A phenylalanine stood on a loop at the binding site, next to a sheet whose face offered a tyrosine, a second phenylalanine and several polar side chains. This surface belonged to the target, an Arm DNA-binding domain-containing protein from an unclassified Mucilaginibacter, and the binder was a 94-residue minibinder. Every structure and binding effect described here is a computed prediction, not a measurement.

Target sequence: MKTSQSFRVYFTIKSDKAKDGRAPLYAAVTVNKEKAFIALKQQISLSIWDFGKGAAKGTRDESRTVNAYLDEVRLSLGNCYKELLLKG

Starting binder sequence: GYKYKSINGWLDDENVFIDANIAEDDDGVRTGHANIHDLDSEDPYGSYKFQASDAPVTKTDDGTYIFDYNGEQLRLKQDDDDEISFEIFDLSNQ

Modelled complex:
């Protein structure tokens, strides 16, 4: 029987912490009913962030680099979640 | 320049994640983005109870931000204790 578990990652920025038009990136993580903000130690220009998609917009090198980084973060968090499931 | 306000967090009773960002220019004109993610959704990409992009935003005297988008209105407030509350009105059915 398949056990229903939820794992969600949303990426966002906090515009009210912007300096020189760049804002810090965060991951909002939900695992079942547990939740956390994780600071990603990266900043991004407000002008290239797509709030609706939670990703950098366009095809510029900066956008591609940030989106690749976000993909790596999502994979890393997913692997941590899978490891916790195996130990449980 | 711009002044920014960010309102983000989880509301346990509503089972949502709220992610709103508001920009105010030097003339006091506000625009914003707001996502209210429905955490009850079985959709692996999630679904929204409300979603607005580049929406006009007004701020009431009591500190409520009002987003007008696609015939819907989000009223969003974060008080001094960082508690978030919201209401959504569907104005297209009046």
């Amino acid at each position: 029987m398949k056990t229903s578990q939820s794992f969600r990652v949303y990426f966002t920025i906090k515009s009210d912490k912007a300096k020189d038009g760049r804002a810090p990136l965060y991951a909002a993580v939900t695992v079942n009913k547990e939740k956390a903000f994780i600071a990603l130690k990266q900043q991004i220009s407000l002008s290239i962030w797509d709030f609706g998609k939670g990703a950098a917009k366009g095809t510029r090198d900066e956008s591609r680099t940030v989106n690749a980084y976000l993909d790596e973060v999502r994979l890393s968090l997913g692997n941590c979640y899978k490891e916790l499931l195996l130990k449980g | 320049g711009y002044k920014y306000k960010s309102i983000n967090g989880w509301l346990d009773d509503e089972n949502v994640f709220i992610d709103a960002n508001i920009a105010e220019d030097d003339d006091g004109v506000r625009t914003g983005h707001a996502n209210i993610h429905d955490l009850d959704s079985e959709d692996p990409y999630g679904s929204y109870k409300f979603q607005a992009s580049d929406a006009p935003v007004t701020k009431t005297d009591d500190g409520t931000y009002i987003f007008d988008y696609n015939g819907e209105q989000l009223r969003l407030k974060q008080d001094d204790d960082d508690e978030i509350s919201f209401e959504i009105f569907d104005l297209s059915n009046q």

The binder met the target mainly through its first three strands. Its Trp10 and Phe17 lay against target Ala28 and Phe37, its Asn21 and His33 rested on target Phe51, and its Asp12 formed a salt bridge with target Lys35. Each mutant was built on and compared with the template, the best design up to that point. Mutations always refer to the binder.

The first mutant, Asp43Ala, removed the charge from a loop residue that only grazed target Arg8. Predicted affinity stayed about level. The alanine made no lasting contact with the target, so the aspartate had probably contributed little despite the nearby positive charge.

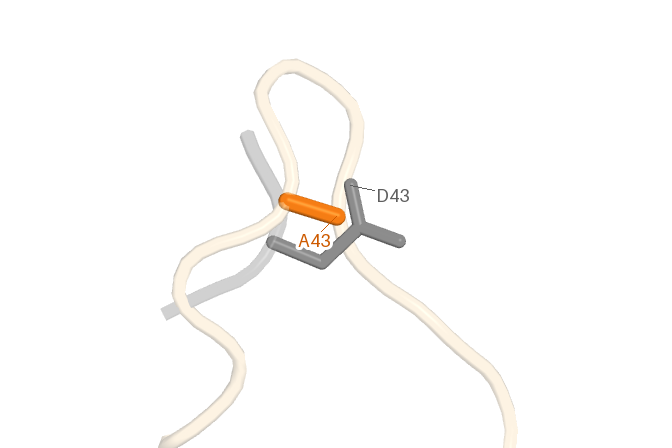
Asp43Ala, with the old side chain in gray and the new one in orange; target residues, blue in these close-ups, were too distant to be drawn here. These views use one predicted model apiece and draw its polar contacts as dashes; a bond that most other predictions lack is treated as absent in the text.

Ser6Arg altered a first-strand serine that hydrogen-bonded to the backbone of target Ser15 and Asp16 and to the Asp16 side chain. Predicted affinity fell sharply, and the mutant could not be placed on the target with confidence. Although arginine complements aspartate in charge, it was probably too long for a position so close to the target's loop.

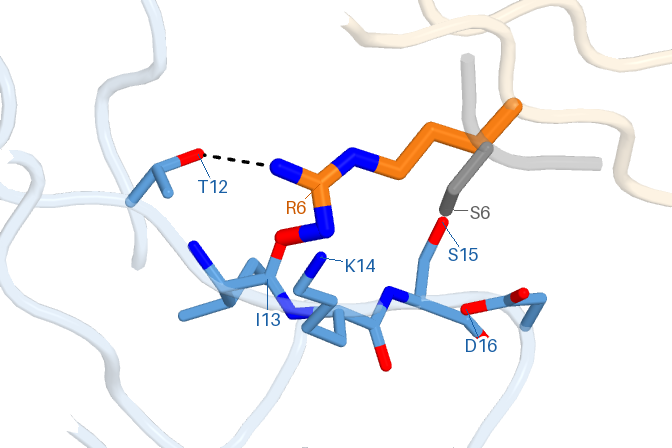
Ser6Arg beside target residues Thr12 through Asp16.

Ser6Asp put an acid in place of the same serine, the partner of target Ser15 and Asp16. The mutation was expected neither to help nor to hurt. Aspartate kept the bonds to the loop backbone and lay against target Lys14 and Ser15, though close to the like charge of Asp16. With the arginine result, this suggested that size mattered more here than charge.

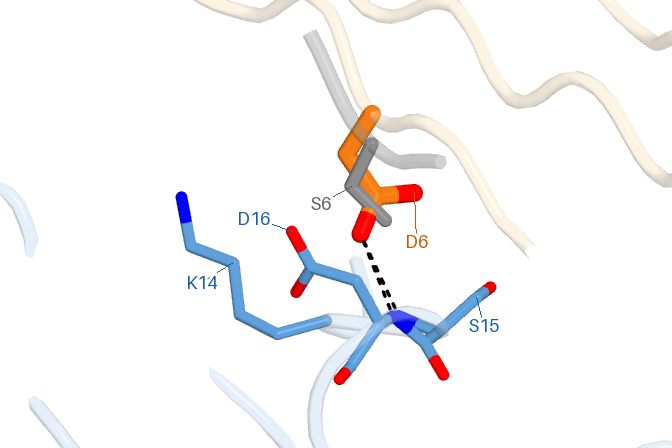
Ser6Asp with target Lys14, Ser15 and Asp16.

On the second strand, Asp19Asn neutralized a residue that touched and hydrogen-bonded to target Thr12. Predicted affinity hardly moved. Asparagine made the same contacts, so the threonine hydroxyl apparently needed a polar partner but not a charged one.

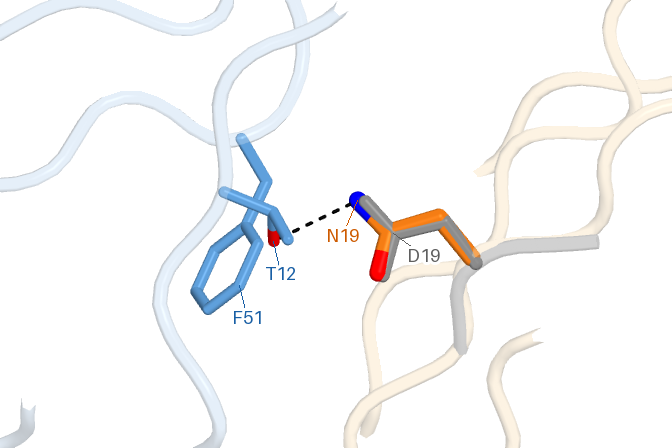
Asp19Asn with target Thr12 and Phe51.

Trp10Tyr shrank the ring that covered target Ala28, Lys35, Ala36 and Phe37 and hydrogen-bonded to Thr30. There was no clear change in predicted affinity. The tyrosine gave up Phe37 and Thr30 but bonded to the backbone of target Val29 and Ala36, while binder Asp19 and Tyr45 picked up contacts with target Tyr10. Gains and losses seemed to balance.

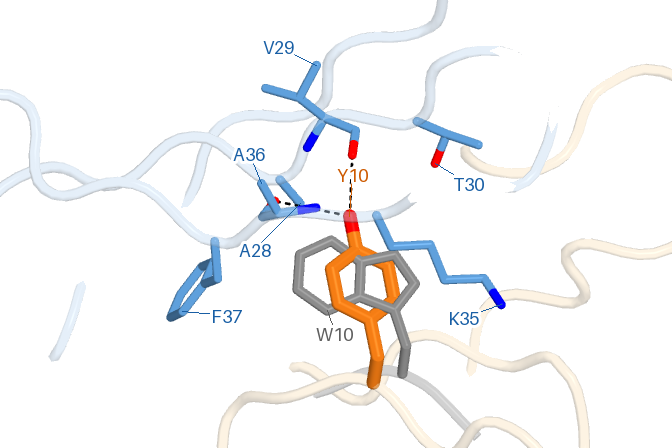
Trp10Tyr among target Ala28, Val29, Thr30, Lys35, Ala36 and Phe37.

Phe17Ile/Asn21Ser changed two second-strand residues. Phe17 had rested on target Tyr10, Ala28 and Phe37, and Asn21 had bonded to target Ser15 and touched Phe51. The pair was expected to hurt badly. Isoleucine reached only Tyr10, serine kept Phe51 and the Ser15 side chain but lost the bond to its backbone, and the first strand loosened at target Asp16. A hollow in the hydrophobic patch was a plausible cause, but neither mutation was tested alone.

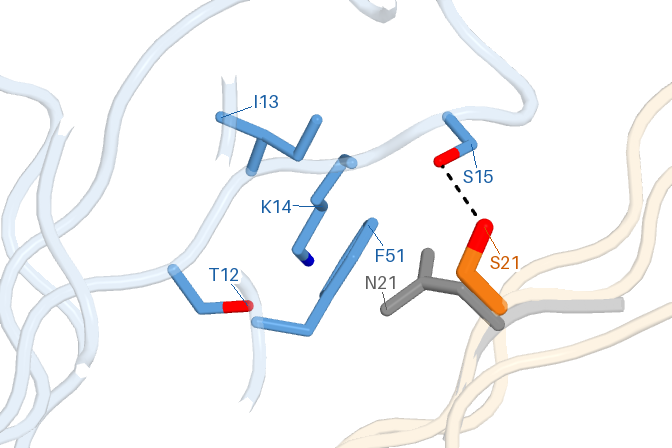
Asn21Ser, one of the pair, with target Thr12 through Ser15 and Phe51.

Glu14Asp/His37Tyr combined a loop residue that had no steady target contact with a third-strand histidine lying on target Tyr10. Predicted affinity remained much the same. Asp14 also stayed clear of the target, and the new tyrosine took over the contact with Tyr10, apparently one ring serving as well as another.

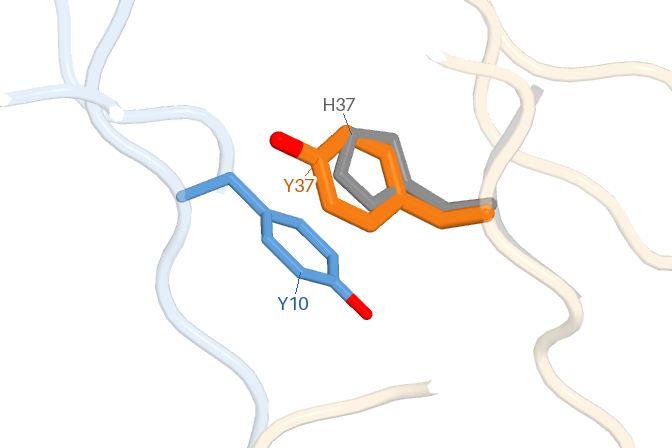
His37Tyr, one of the pair, with target Tyr10.

Leu39Ile reshaped a loop residue that only brushed target Tyr10 and Thr30. It made little difference to predicted affinity. The backbone of Ile39 hydrogen-bonded to target Arg8, but that bond was evidently not enough to give an advantage.

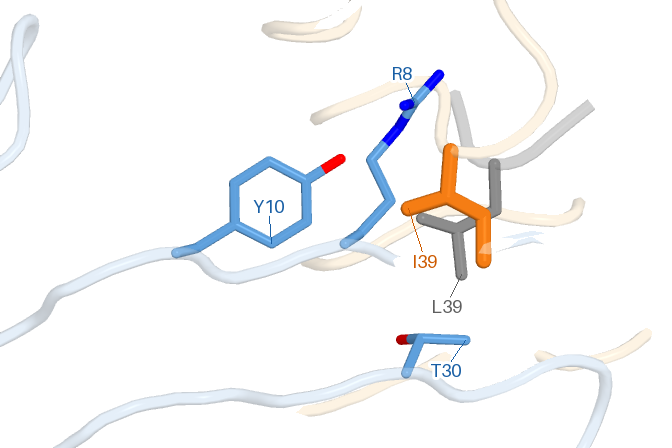
Leu39Ile with target Arg8, Tyr10 and Thr30.

Asn21His placed a ring where asparagine had bonded to the side chain and backbone of target Ser15 and touched Phe51. Predicted affinity rose, and this mutant became the template. Histidine bonded to target Thr12 and Ser15 and sat against Ile13 and Phe51. Binder Asn8 gained a bond to target Thr12 and the Leu39 backbone one to Arg8, while some contacts with Asp16 disappeared. The imidazole probably suited this mixed surface because it offers both polar nitrogens and a flat face for packing.

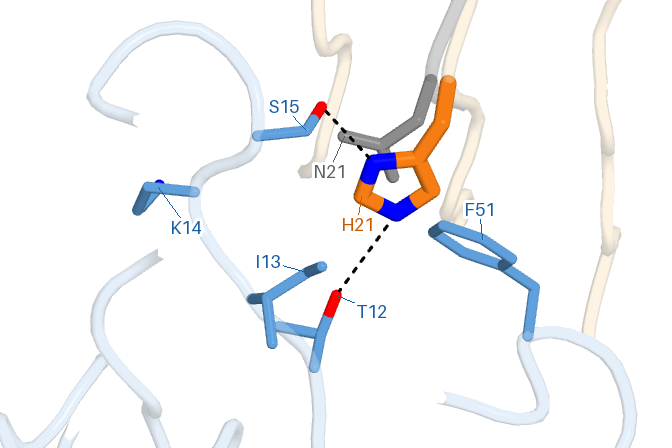
Asn21His with target Thr12 through Ser15 and Phe51.

His37Arg exchanged the ring resting on target Tyr10 for a long, positive side chain. Predicted affinity held steady. Arginine still lay on Tyr10 and also reached the backbone of target Gly52, while binder His21 lost its bond to target Thr12. Like a ring, the flat guanidinium group can cover a tyrosine, which may explain the tolerance.

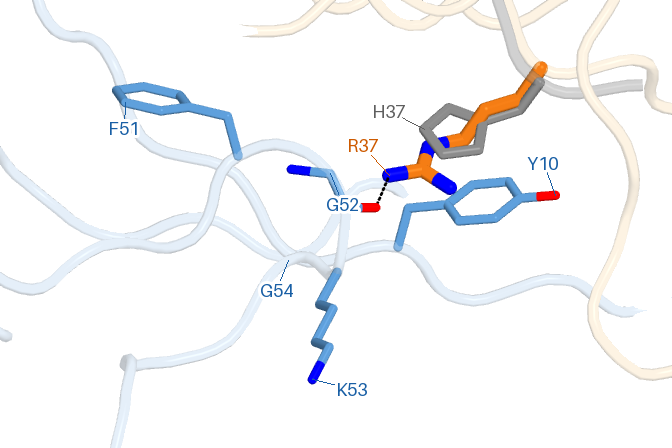
His37Arg with target Tyr10 and Phe51 through Gly54.

Glu42Asp shortened a loop acid in only glancing contact with target Arg8. No real effect on binding was predicted. The aspartate was just as peripheral. The bond from binder His21 to target Thr12 again vanished, which suggested that it was dispensable.

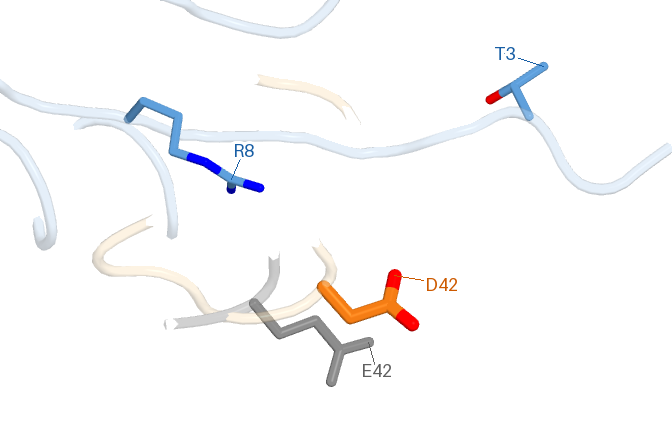
Glu42Asp with target Thr3 and Arg8.

Leu11Gln made a first-strand residue polar at a position with no persistent target contact. The mutation was expected to help, and it was carried into the template. Glutamine did not engage the target either. Binder Asn8 gained a bond to the backbone of target Ile13, and His21 lost its bond to Thr12. A small shift of the strand was possible, but the contacts did not explain the gain.

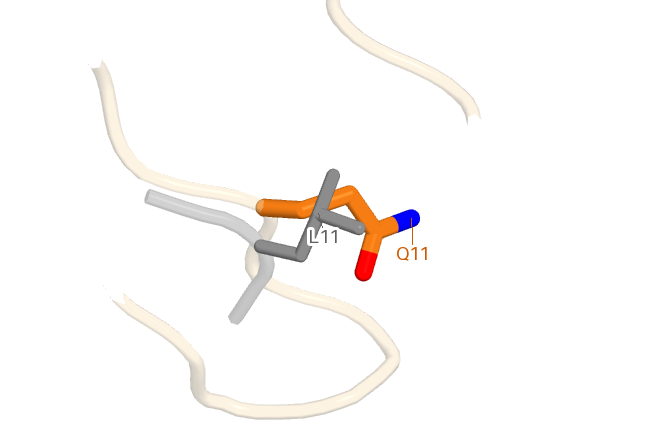
Leu11Gln, with no target residue near enough to be drawn.

Next came Asn8Gln/Glu72Arg. Asn8, on the first strand, had bonded to target Thr12, Lys14 and the Ile13 backbone and touched Phe37, whereas Glu72, on the seventh, had no regular partner on the target. Predicted affinity rose, and both mutations joined the template. Gln8 kept only the bonds to Thr12 and Ile13, and Arg72 stayed off the interface. Binder Ser6 traded its bonds to the target's loop backbone for packing on Asp16, and His21 settled against Ser15. These changes gave no clear explanation, and the credit could not be assigned to either mutation.

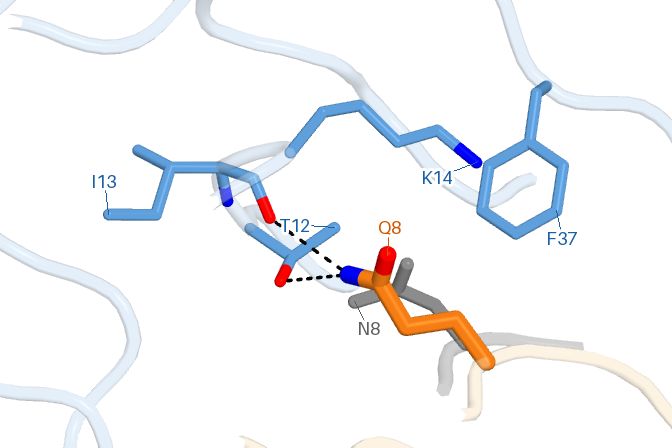
Asn8Gln, one of the pair, with target Thr12, Ile13, Lys14 and Phe37.

Leu39Ile was tried again on this template, where the leucine lay against target Arg8 and Tyr10 and bonded to Arg8 through its backbone. Predicted affinity was essentially unchanged. Isoleucine kept the bond and shed the packing, so that packing was probably worth little.

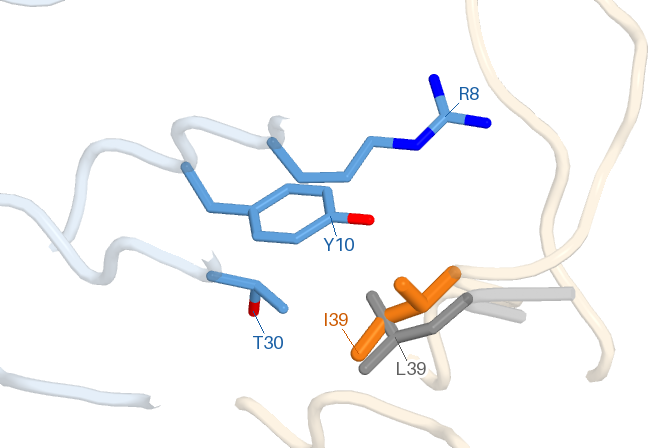
Leu39Ile on the updated template, with target Arg8, Tyr10 and Thr30.

Leu39Trp enlarged the same residue, which had sat on target Arg8 and Tyr10. This time predicted affinity fell. Tryptophan touched only target Thr30, and the backbone bond to Arg8 was gone. The bulky indole may have pushed the loop out of position.

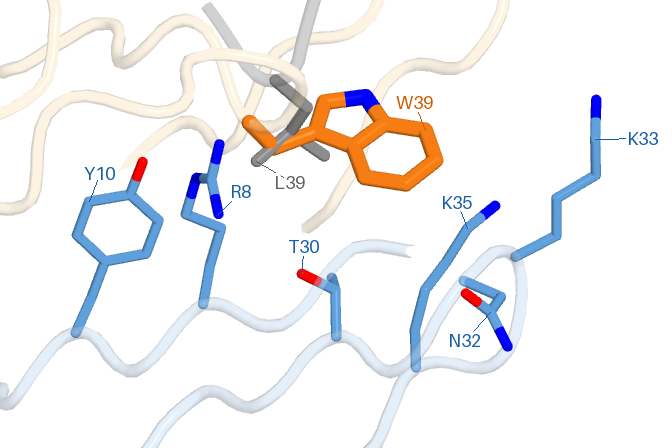
Leu39Trp with target Arg8, Tyr10, Thr30, Asn32, Lys33 and Lys35.

His37Tyr, now on its own, again replaced the histidine lying on target Tyr10. Predicted affinity neither rose nor fell appreciably. The tyrosine held that contact, and binder Asn35 gained a bond to the backbone of target Gly52. Histidine, arginine and tyrosine all seemed to provide adequate cover here.

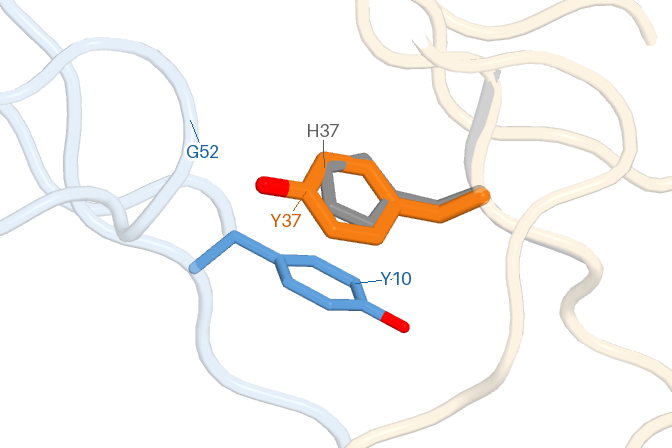
His37Tyr with target Tyr10 and Gly52.

Gln8Tyr/Asp38Tyr introduced two rings. Gln8 had bonded to target Thr12 and the Ile13 backbone, and Asp38, on the third strand, had only skimmed target Arg8. Predicted affinity fell steeply. Tyr8 lay against target Lys14 and Phe37 without either of glutamine's bonds, the Tyr38 backbone bonded to target Tyr10, and binder Ser6 rearranged its bonds to the target's loop. Losing the amide at position 8 was a likely cause, though Asp38Tyr could have shared the blame.

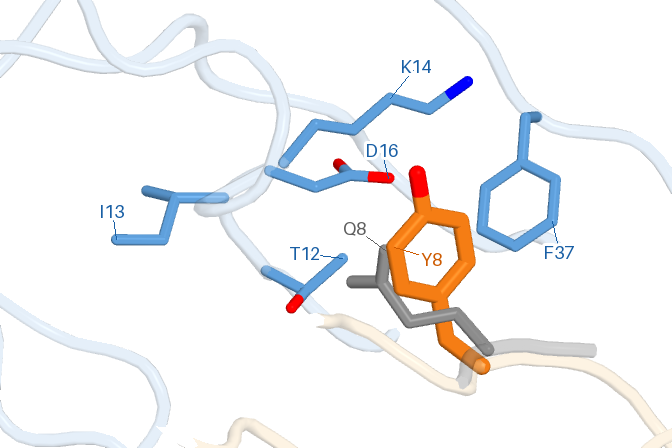
Gln8Tyr, one of the pair, with target Thr12, Ile13, Lys14, Asp16 and Phe37.

Leu39Glu put a charge in place of the leucine that touched target Arg8 and Tyr10. It was expected to leave binding about where it was. Glutamate preserved the backbone bond to Arg8, lay against Arg8 and Thr30, and hydrogen-bonded to Tyr10 and Thr30. The position apparently accepted medium-sized side chains, whether polar or hydrophobic.

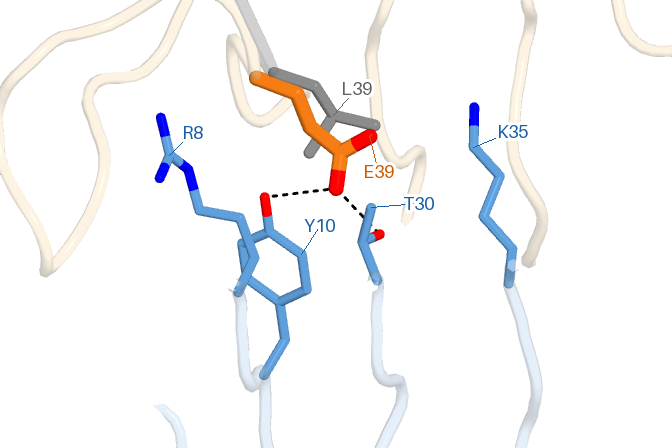
Leu39Glu with target Arg8, Tyr10, Thr30 and Lys35.

The best design overall carried Asn8Gln/Leu11Gln/Asn21His/Glu72Arg. Its predicted affinity was far above that of the starting binder, and its interface was modelled with confidence.

Final binder sequence: GYKYKSIQGWQDDENVFIDAHIAEDDDGVRTGHANIHDLDSEDPYGSYKFQASDAPVTKTDDGTYIFDYNGRQLRLKQDDDDEISFEIFDLSNQ

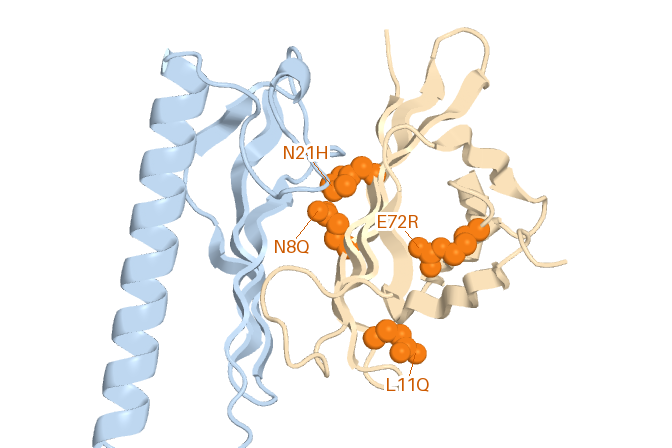
The final complex, with the target in pale blue, the binder in pale orange and the side chains that differ from the start as orange spheres.

The predictions favored aromatic cover for the target patch around Ala28 and Phe37, supplied by tryptophan or tyrosine at binder position 10 and phenylalanine at 17. Beside that patch, they favored polar partners for target Thr12, Ile13 and Ser15: an amide at 8, aspartate or asparagine at 19, and histidine at 21, which also packed against target Phe51. Position 6 suited a small polar residue, 37 a side chain able to lie on target Tyr10, and 39 one of moderate size near target Arg8.

Several other binder contacts persisted but were never tested by mutation: Tyr4 on target Ser15 and Leu46, Asp12 with Lys35, His33 and Asn35 at Phe51, Ser41 with Arg8, and Tyr48 with Gly52. Away from the interface, Gln11 was favored for unclear reasons, and Arg72 only in company with Gln8.

The predictions argued against arginine at 6 and tryptophan at 39, and, as pairs, against shrinking 17 and 21 or placing tyrosines at 8 and 38. Extra hydrogen bonds at the margins brought no predicted gain on their own. Overall, the modelled site favored rings over its hydrophobic patch and closely fitting polar side chains along its strand and loop.